# Designing a minibinder for a Malvaceae J domain-containing protein

A tyrosine on a helix, with an aromatic ring for packing and a hydroxyl for hydrogen bonding, marks this site on the target, a J domain-containing protein from Malvaceae.

Target sequence: MDGNSSEAERWLSIAEKLLASRDLHGTRTFALRARESAPILADQILAITDTLLTAQANPQDWYGILQLDPLTQSMEVVASQYRKLALLLDPRKNRLTFADQAFRIVSEAWNVLSTGSSAAEGDAILIYANAAERNPTASYSIAICEEKP

Starting binder: SLLERIIRTMRQKSPPVAAEVRILFHGMLARELARIKAAGASEERVAEARAEFQSQGRRMNEAYREYLEEQRRKQ

A model of the two together, with the target as the first chain:
């Protein structure tokens, strides 16, 4: 039995409890410690935690919410980062506390940035498709939430 | 049209990306309808927009179903 794996499970358990009580800095500390040994669950926790921390500090920091440099000029980079976070936060697979709230925050950032560029929202979907095709087999794509017209 | 451009792009992508494109397109239609309502459009204007977006959504779903059938034949 790998002692690092068992210790990471303990750190993730602590992180989940801290997240449920909304101790975001404590959550981040323990999720980072577990990341090397248990990267999938740790990254899911960090996606929630860092989204909430950023939005808490400035709810309209769209680039910061997506963990992007505010000087980012490539909409393909924006689309790639949105897809990465959306897949980590998808409430259908991420059952952690606040996953749905973080998912909505990240999705709003994408909607604002994709409509605030020189491209129409439909053009942003085309850009997204090209960026996503660079890593199409991630399987994470099936987790994007549906919306009705 | 925008619908035709998005369908054309979707059909050129791998199945996971095509599924994402379909979902994002329906999300776009829902947000556009919400914007029309928020702008204070008349009930008649809202009903007209809803019918148009439902028609586009059906066309996207049909195109996606045809895409999946084509993908199955390639497998």
């Amino acid at each position: 039995m790998d002692g690092n794996s068992s210790e990471a499970e303990r750190w993730l358990s602590i992180a989940e409890k801290l997240l449920a009580s909304r101790d975001l800095h404590g959550t981040r500390t323990f999720a980072l410690r577990a990341r090397e040994s248990a990267p999938i669950l740790a990254d899911q926790i960090l996606a929630i935690t860092d989204t909430l921390l950023t939005a808490q500090a400035n709810p309209q920091d769209w680039y910061g919410i997506l963990q992007l440099d505010p000087l980012t000029q490539s909409m393909e980079v924006v689309a790639s980062q949105y897809r990465k976070l959306a897949l980590l936060l998808d409430p259908r697979k991420n059952r952690l506390t606040f996953a749905d709230q973080a998912f909505r925050i990240v999705s709003e950032a994408w909607n604002v940035l994709s409509t605030g560029s020189s491209a129409a929202e439909g053009d942003a979907i085309l850009i997204y498709a090209n960026a996503a095709e660079r890593n199409p087999t991630a399987s994470y794509s099936i987790a994007i939430c549906e919306e009705k017209p | 049209s925008l619908l035709e451009r998005i369908i054309r792009t979707m059909r050129q992508k791998s199945p996971p990306v095509a599924a994402e494109v379909r979902i994002l397109f329906h999300g776009m239609l829902a947000r556009e309808l919400a914007r029309i309502k928020a702008a204070g459009a008349s009930e008649e204007r809202v009903a007209e927009a809803r019918a148009e977006f439902q028609s586009q959504g059906r066309r996207m779903n049909e195109a996606y179903r045809e895409y999946l059938e084509e993908q199955r034949r390639k497998q």

All structures and effects described here come from a structural model and remain unverified predictions.

Each variant is made from and compared with the template, the best design so far. Residues numbered up to 75 belong to the binder, and those with higher numbers to the target.

## The start of helix 2 and its neighbors

What do P16A and E20D do, when binder Pro16 rests on target Pro136, and Glu20 pairs with Arg83, hydrogen-bonds to Tyr128 and touches Ile144?

Prediction: The pair is expected to reduce affinity greatly. No reliable binding pose emerges, and neither mutation can be singled out.

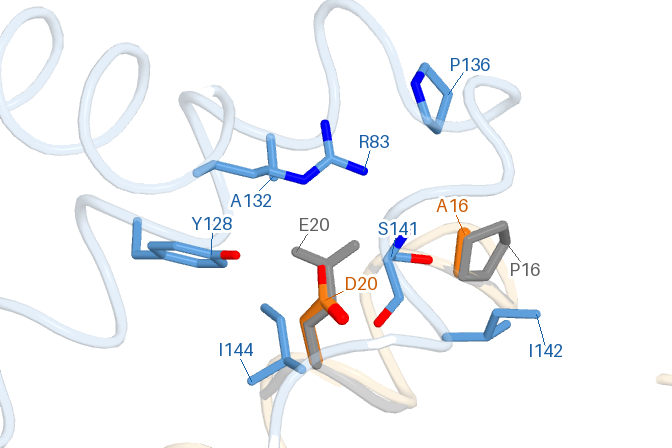
E20D and P16A overlaid on the template's pose near target Arg83, Tyr128 and Pro136, with old side chains gray, new ones orange and target residues blue. In every panel, a dashed line is a polar contact in that particular model; the text goes by what most predictions agree on, which may be fewer bonds.

What if P16A and E20D come with I6V, which trims a side chain lying against target Ile125 and Leu126?

Prediction: This variant is predicted to destabilize the complex severely, again leaving the binder's placement uncertain.

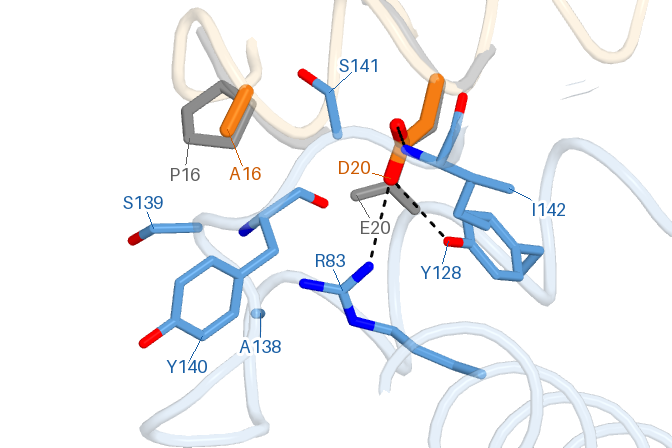
E20D and P16A near target Arg83, Tyr128 and Ser139.

How do P16H and H26V fare, given that Pro16 meets target Pro136 and His26 has no lasting partner?

Prediction: They are expected to reduce affinity. His16 only grazes Pro136 and Ala138, and Val26 brushes Pro149, so looser packing at position 16 may contribute.

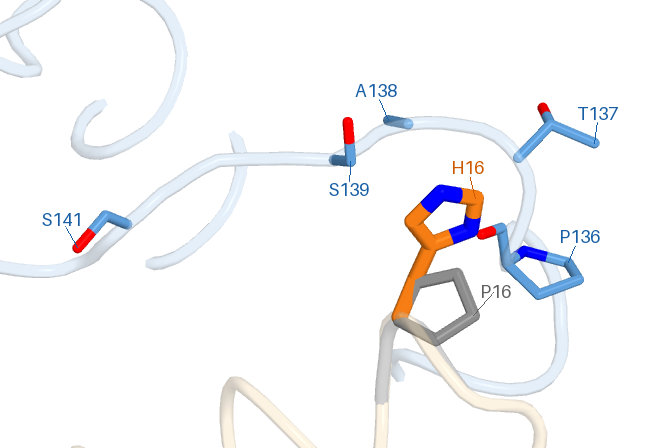
P16H near target Pro136 and Ala138.

What follows from L2Y, R5H and E20N, which replace the partners of target Gly122, Asp123 and the Arg83–Tyr128 patch, respectively?

Prediction: Strong destabilization is predicted, with no dependable pose. Two salt bridges lose their charged binder partners, a plausible cause.

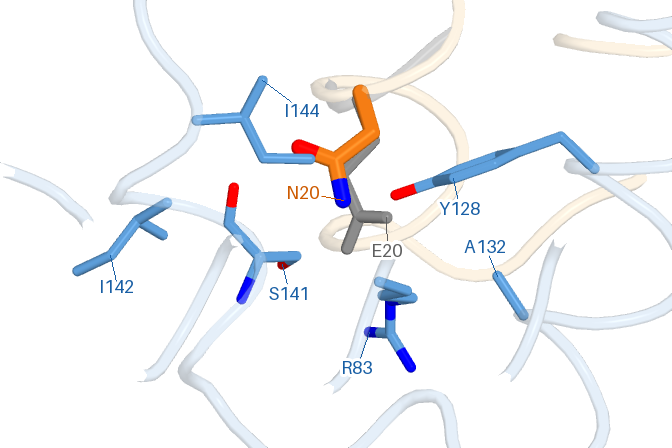
E20N overlaid on the template's pose near target Arg83 and Tyr128.

What about K13A, P16E and E20F, which alter the partners of Pro136 and Arg83 and remove a lysine that touches target Ala129 and Glu133 and hydrogen-bonds to Asn130?

Prediction: Affinity is expected to fall sharply. The binder finds no clear position, perhaps because alanine and phenylalanine cannot replace the polar contacts.

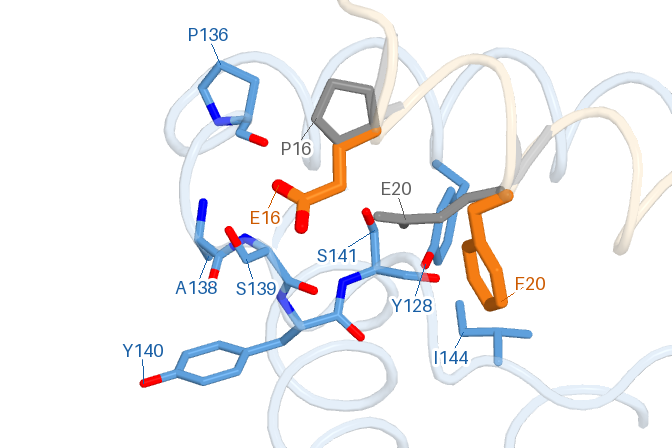
E20F and P16E overlaid on the template's pose near target Tyr128 and Pro136.

## Along helix 2 and across to helix 1

What happens with L2P, E20D and R31Q? Leu2 touches target Gly122, Glu20 engages Arg83 and Tyr128, and Arg31 lies on Asn111 while pairing with Glu121 and Glu147.

Prediction: The combination is expected to enhance affinity and becomes the template. Pro2 meets Glu121, Asp20 keeps the Tyr128 hydrogen bond without the Arg83 bridge, and Gln31 fits against Asn111, Val112 and Thr115. Binder Arg5 gains a hydrogen bond to the Glu121 backbone, and Val21 moves from Ala129 to Ile125. This new fit may outweigh the lost salt bridges, and how E20D fares appears to depend on its companions.

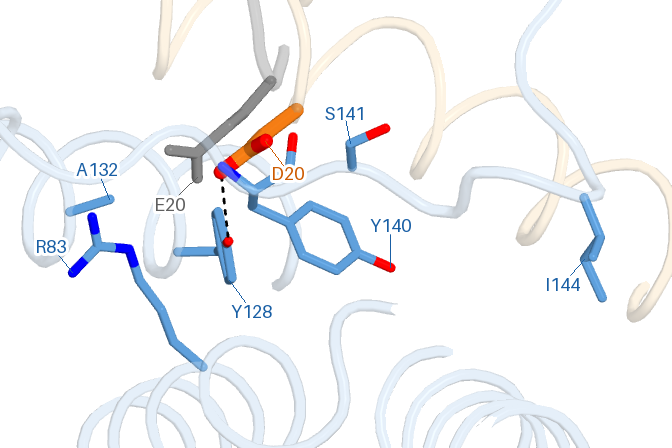
E20D near target Arg83 and Tyr128.

How does this template respond to V21N and Q31M, where Val21 contacts target Ile125 and Gln31 contacts Asn111, Val112 and Thr115?

Prediction: The complex is predicted to be greatly destabilized, and its geometry is unresolved. Polar asparagine probably suits the hydrophobic Ile125 poorly, though Met31 may share the blame.

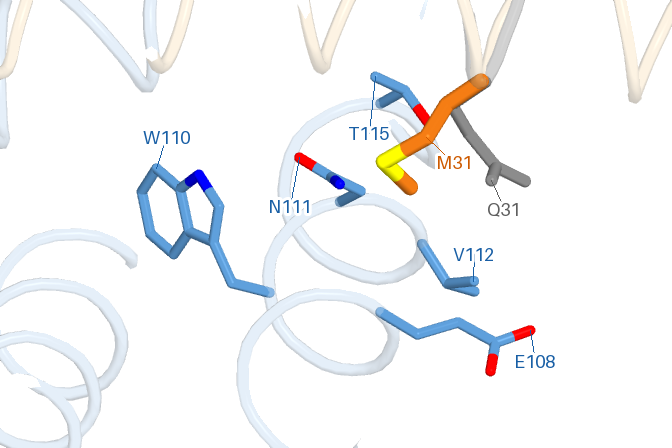
Q31M overlaid on the template's pose near target Asn111, Val112 and Thr115.

What is the effect of P2L and D20A, replacing the proline on target Glu121 and the aspartate bonded to Tyr128?

Prediction: A large reduction in affinity is expected, without a trustworthy pose. Alanine's side chain cannot accept the tyrosine's hydrogen bond, which may be part of the reason.

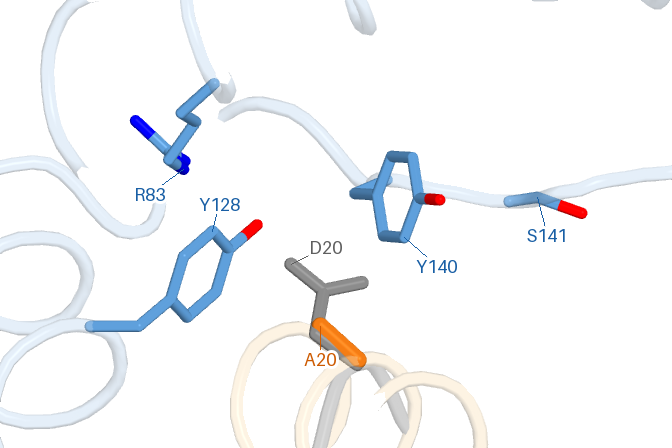
D20A overlaid on the template's pose near target Arg83 and Tyr128.

What comes of R5S, P16V and I23M? Arg5 engages target Glu121, Asp123 and Leu126, Pro16 now rests on Ser139, and Ile23 brushes Ile142.

Prediction: These mutations are predicted to destabilize the complex markedly. In a shifted pose, Val16 contacts Pro136 and Ser139, but Ser5 only skims Leu126 and Met23 has no lasting partner. Binder Gln31 loses Thr115, and Arg35 loses its hydrogen bond to the Val112 backbone, suggesting that the disturbance spreads along helix 2.

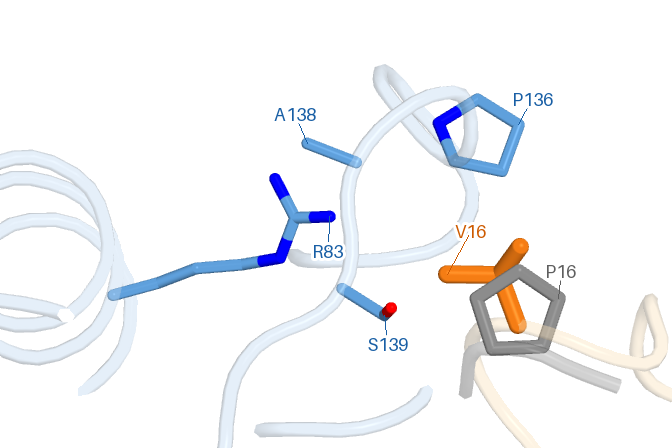
P16V near target Pro136 and Ser139.

Where do I6R, R22M and L24A lead, when Ile6 lies on target Gly122 and Ile125, Arg22 lacks a regular partner, and Leu24 sits among Tyr82, Ile125 and Tyr128?

Prediction: They are expected to reduce affinity drastically. The binder adopts a different pose, with Met22 on Tyr82 and Trp110 while Arg6 and Ala24 are disengaged. Losing two hydrophobic partners of Ile125 probably undermines the original arrangement.

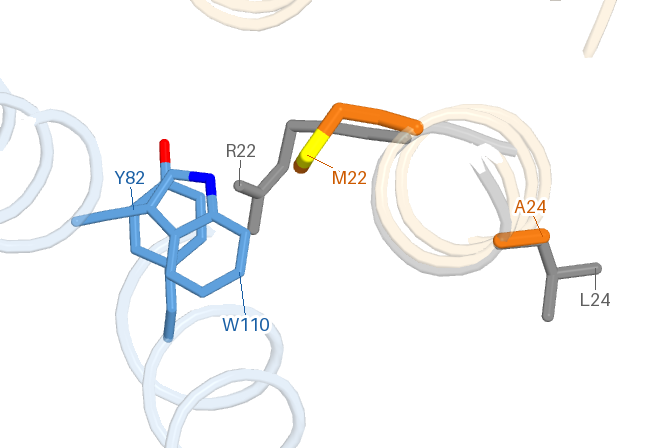
L24A and R22M near target Tyr82 and Trp110, with the old binder overlaid on the new pose.

What if D20L and Q31F make both the partner of target Tyr128 and the residue against Asn111, Val112 and Thr115 hydrophobic?

Prediction: Severe destabilization is predicted, and no definite pose emerges. Leucine's inability to hydrogen-bond with Tyr128 may contribute, as may the bulk of Phe31.

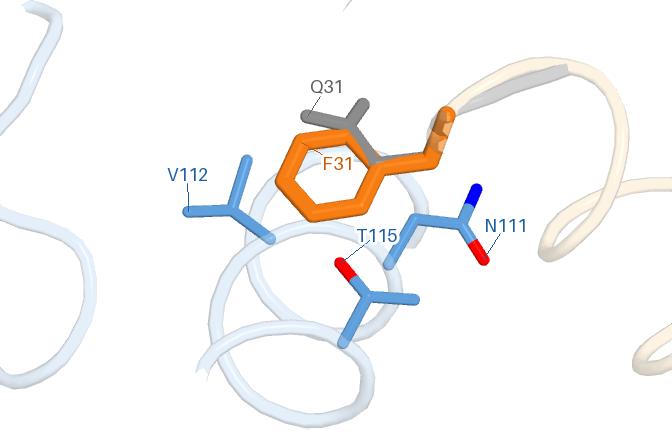
Q31F overlaid on the template's pose near target Asn111, Val112 and Thr115.

## Around target Gly122 and the Ser139 loop

What do I6V and F53R bring, shortening the partner of target Gly122 and Ile125 and replacing a helix 3 residue that does not consistently meet the target?

Prediction: Together they are predicted to stabilize the complex, and both are carried forward. Val6 lightly touches Gly122, Ile125 and Leu126, and Arg53 has no lasting partner, so their own contacts do not explain the gain. Elsewhere, binder Asp20, Ile23 and Glu32 pick up Ser139, Cys145 and Glu121, respectively.

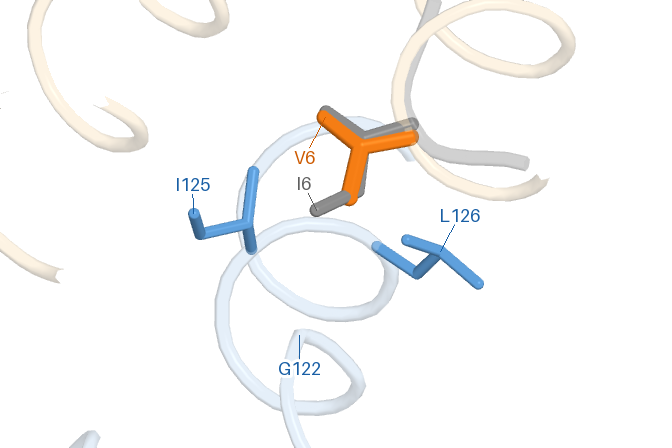
I6V near target Gly122, Ile125 and Leu126.

How do P16A and E32K fare, with Pro16 grazing target Pro136, Ser139 and Tyr140, and Glu32 lying against Glu121?

Prediction: This pair is expected to enhance affinity and joins the template. Ala16 nestles against Ser139, Tyr140 and Ser141, while Lys32 turns a meeting of like charges into a salt bridge with Glu121. Asp20 gains Ser141 and a hydrogen bond to the Ile142 backbone. Closer loop packing and matched charges may both help, although P16A appears in far poorer variants of the starting design.

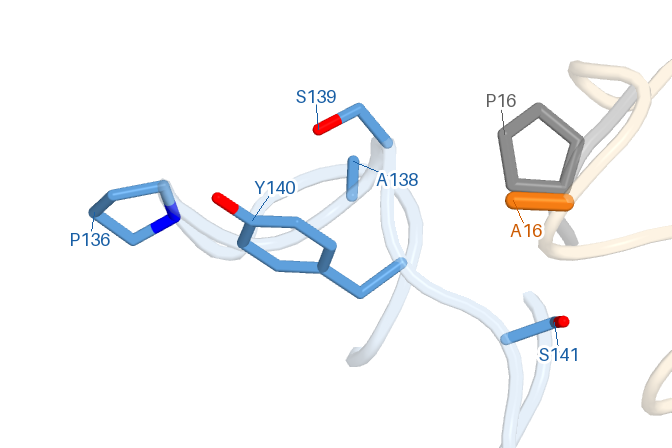
P16A near target Ser139, Tyr140 and Ser141.

What results from R5E and A16R, which change the salt-bridge partner of target Asp123 and the alanine against Ser139, Tyr140 and Ser141?

Prediction: Affinity is expected to drop steeply, with the binder's position left uncertain. Glu5 would probably repel Asp123, and Arg16 may be too large to fit against the loop.

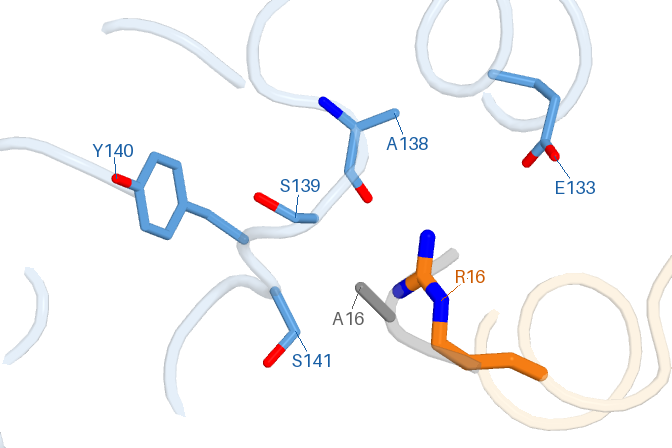
A16R overlaid on the template's pose near target Ser139, Tyr140 and Ser141.

## The surface around target Tyr128

What do K13H, A16V and L24V do? Lys13 engages target Ala129, Asn130 and Glu133, Ala16 meets the Ser139 loop, and Leu24 sits among Tyr82, Trp110, Ile125, Tyr128 and Ile142.

Prediction: The variant is predicted to destabilize the complex. The binder docks differently, with His13 disengaged, Val16 on Leu87, Asp90 and Phe103, and Val24 on Tyr128, Ala131 and Ile142. Valine may be too short for the pocket that Leu24 fills, though its effect is not isolated.

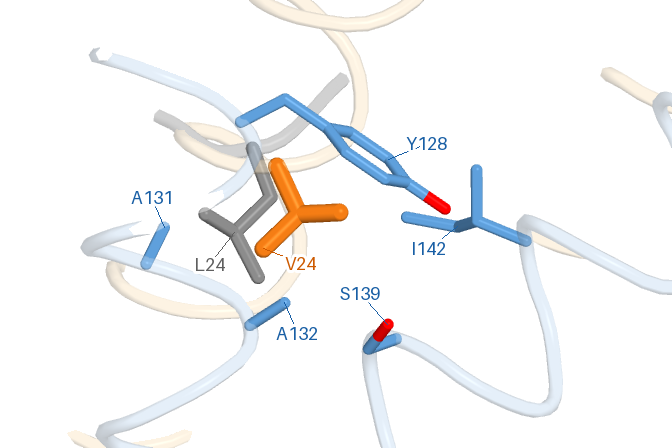
L24V near target Tyr128, Ala131 and Ile142, with the old binder overlaid on the new pose.

What about R5Q, D20Q and R22Y? Arg5 pairs with target Asp123, Asp20 now pairs with Arg83 and hydrogen-bonds to Tyr128 and the Ile142 backbone, and Arg22 brushes Ile144.

Prediction: They are expected to reduce affinity greatly, leaving no reliable pose. The neutral glutamines cannot keep either salt bridge, a likely contributor.

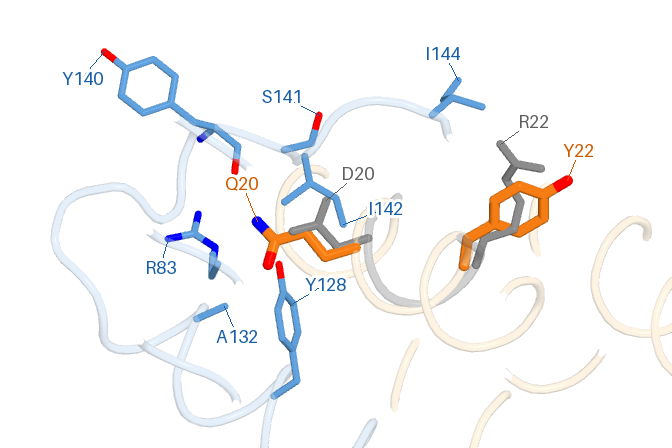
D20Q and R22Y overlaid on the template's pose near target Arg83, Tyr128 and Ile144.

How does the template respond to D20R and Q31M, replacing the same aspartate and the glutamine on target Asn111, Val112 and Thr115?

Prediction: A much less stable complex is predicted, of uncertain geometry. Arg20 would bring a long, positive side chain near Arg83 and probably repel it. The share of Met31 is unknown.

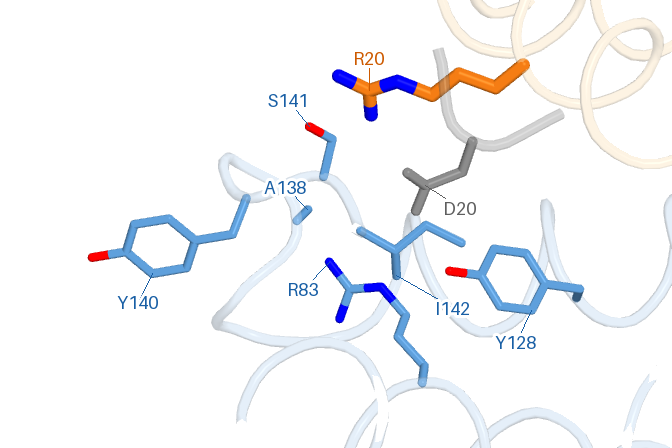
D20R overlaid on the template's pose near target Arg83, Tyr128 and Ile142.

What follows from V17P and R22Y, when Val17 rests on target Ala129, Ala132 and Glu133, and Arg22 skims Ile144?

Prediction: The pair is predicted to destabilize the complex strongly, and the binder cannot be placed reliably. Proline may distort the start of helix 2 or fit the two alanines less well.

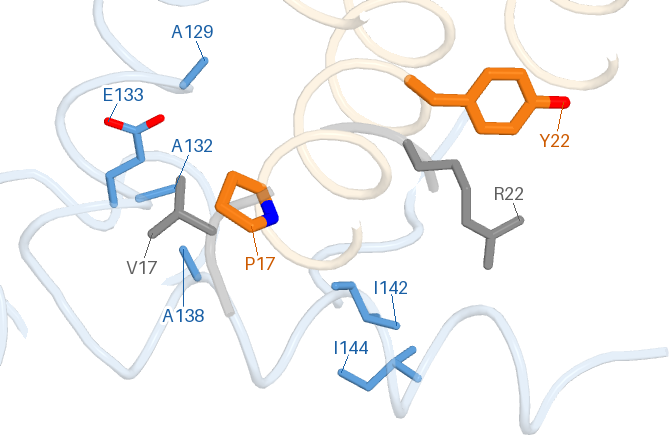
V17P and R22Y near target Ala129, Ala132, Glu133 and Ile144.

What happens when V17I and L24Y enlarge that same valine and the leucine enclosed by target Tyr82, Trp110, Ile125, Tyr128 and Ile142?

Prediction: A large loss of affinity is expected, with no settled pose. Both sites may already be snug, and the hydrophobic pocket may not accommodate tyrosine's ring and hydroxyl.

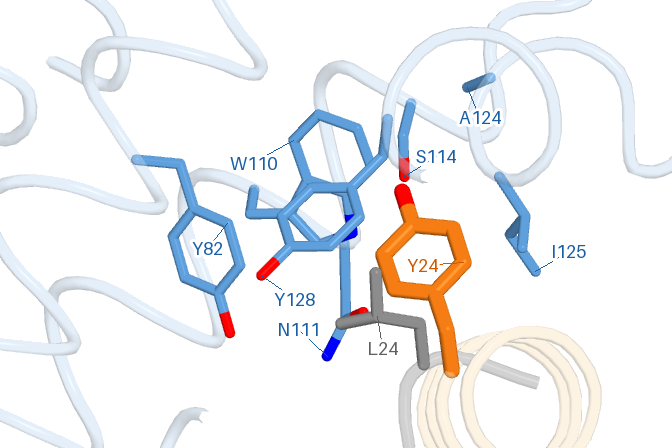
L24Y overlaid on the template's pose near target Tyr82, Trp110, Ile125 and Tyr128.

## The whole interface

The best design carries L2P, I6V, P16A, E20D, R31Q, E32K and F53R. Together they are expected to enhance affinity greatly over the starting binder. The interface is modelled with confidence and includes a salt bridge from binder Arg53 to target Glu147.

Final binder: SPLERVIRTMRQKSPAVAADVRILFHGMLAQKLARIKAAGASEERVAEARAERQSQGRRMNEAYREYLEEQRRKQ

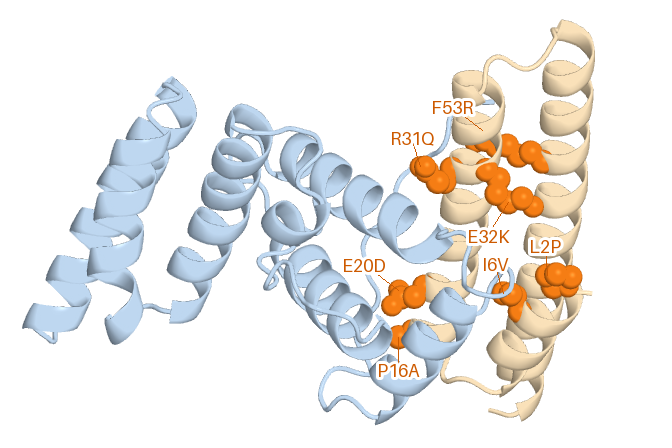
The final complex, with the target pale blue, the binder pale orange and side chains that differ from the start as orange spheres.

Every variant combines mutations, so preferences at single positions are inferences. The predictions favor an interface carried by helix 2, with leucine at 24 in the aromatic pocket, compact hydrophobic residues at 17 and 21, and Phe25 and Met28 covering target Ile125. Position 20 appears to need an acid facing Arg83 and Tyr128, here aspartate, alongside a small alanine at 16 against the Ser139 loop.

Around this core, the predictions favor positive side chains at 5, 32 and 53 opposite target Asp123, Glu121 and Glu147, with Lys13 reaching Asn130, and Gln31 and Arg35 meeting Val112 and Thr115. They argue against a neutral or positive residue at 20, loss of the charge at 5, bulk at 16, polarity at 21, and any shrinking or enlarging of the leucine at 24.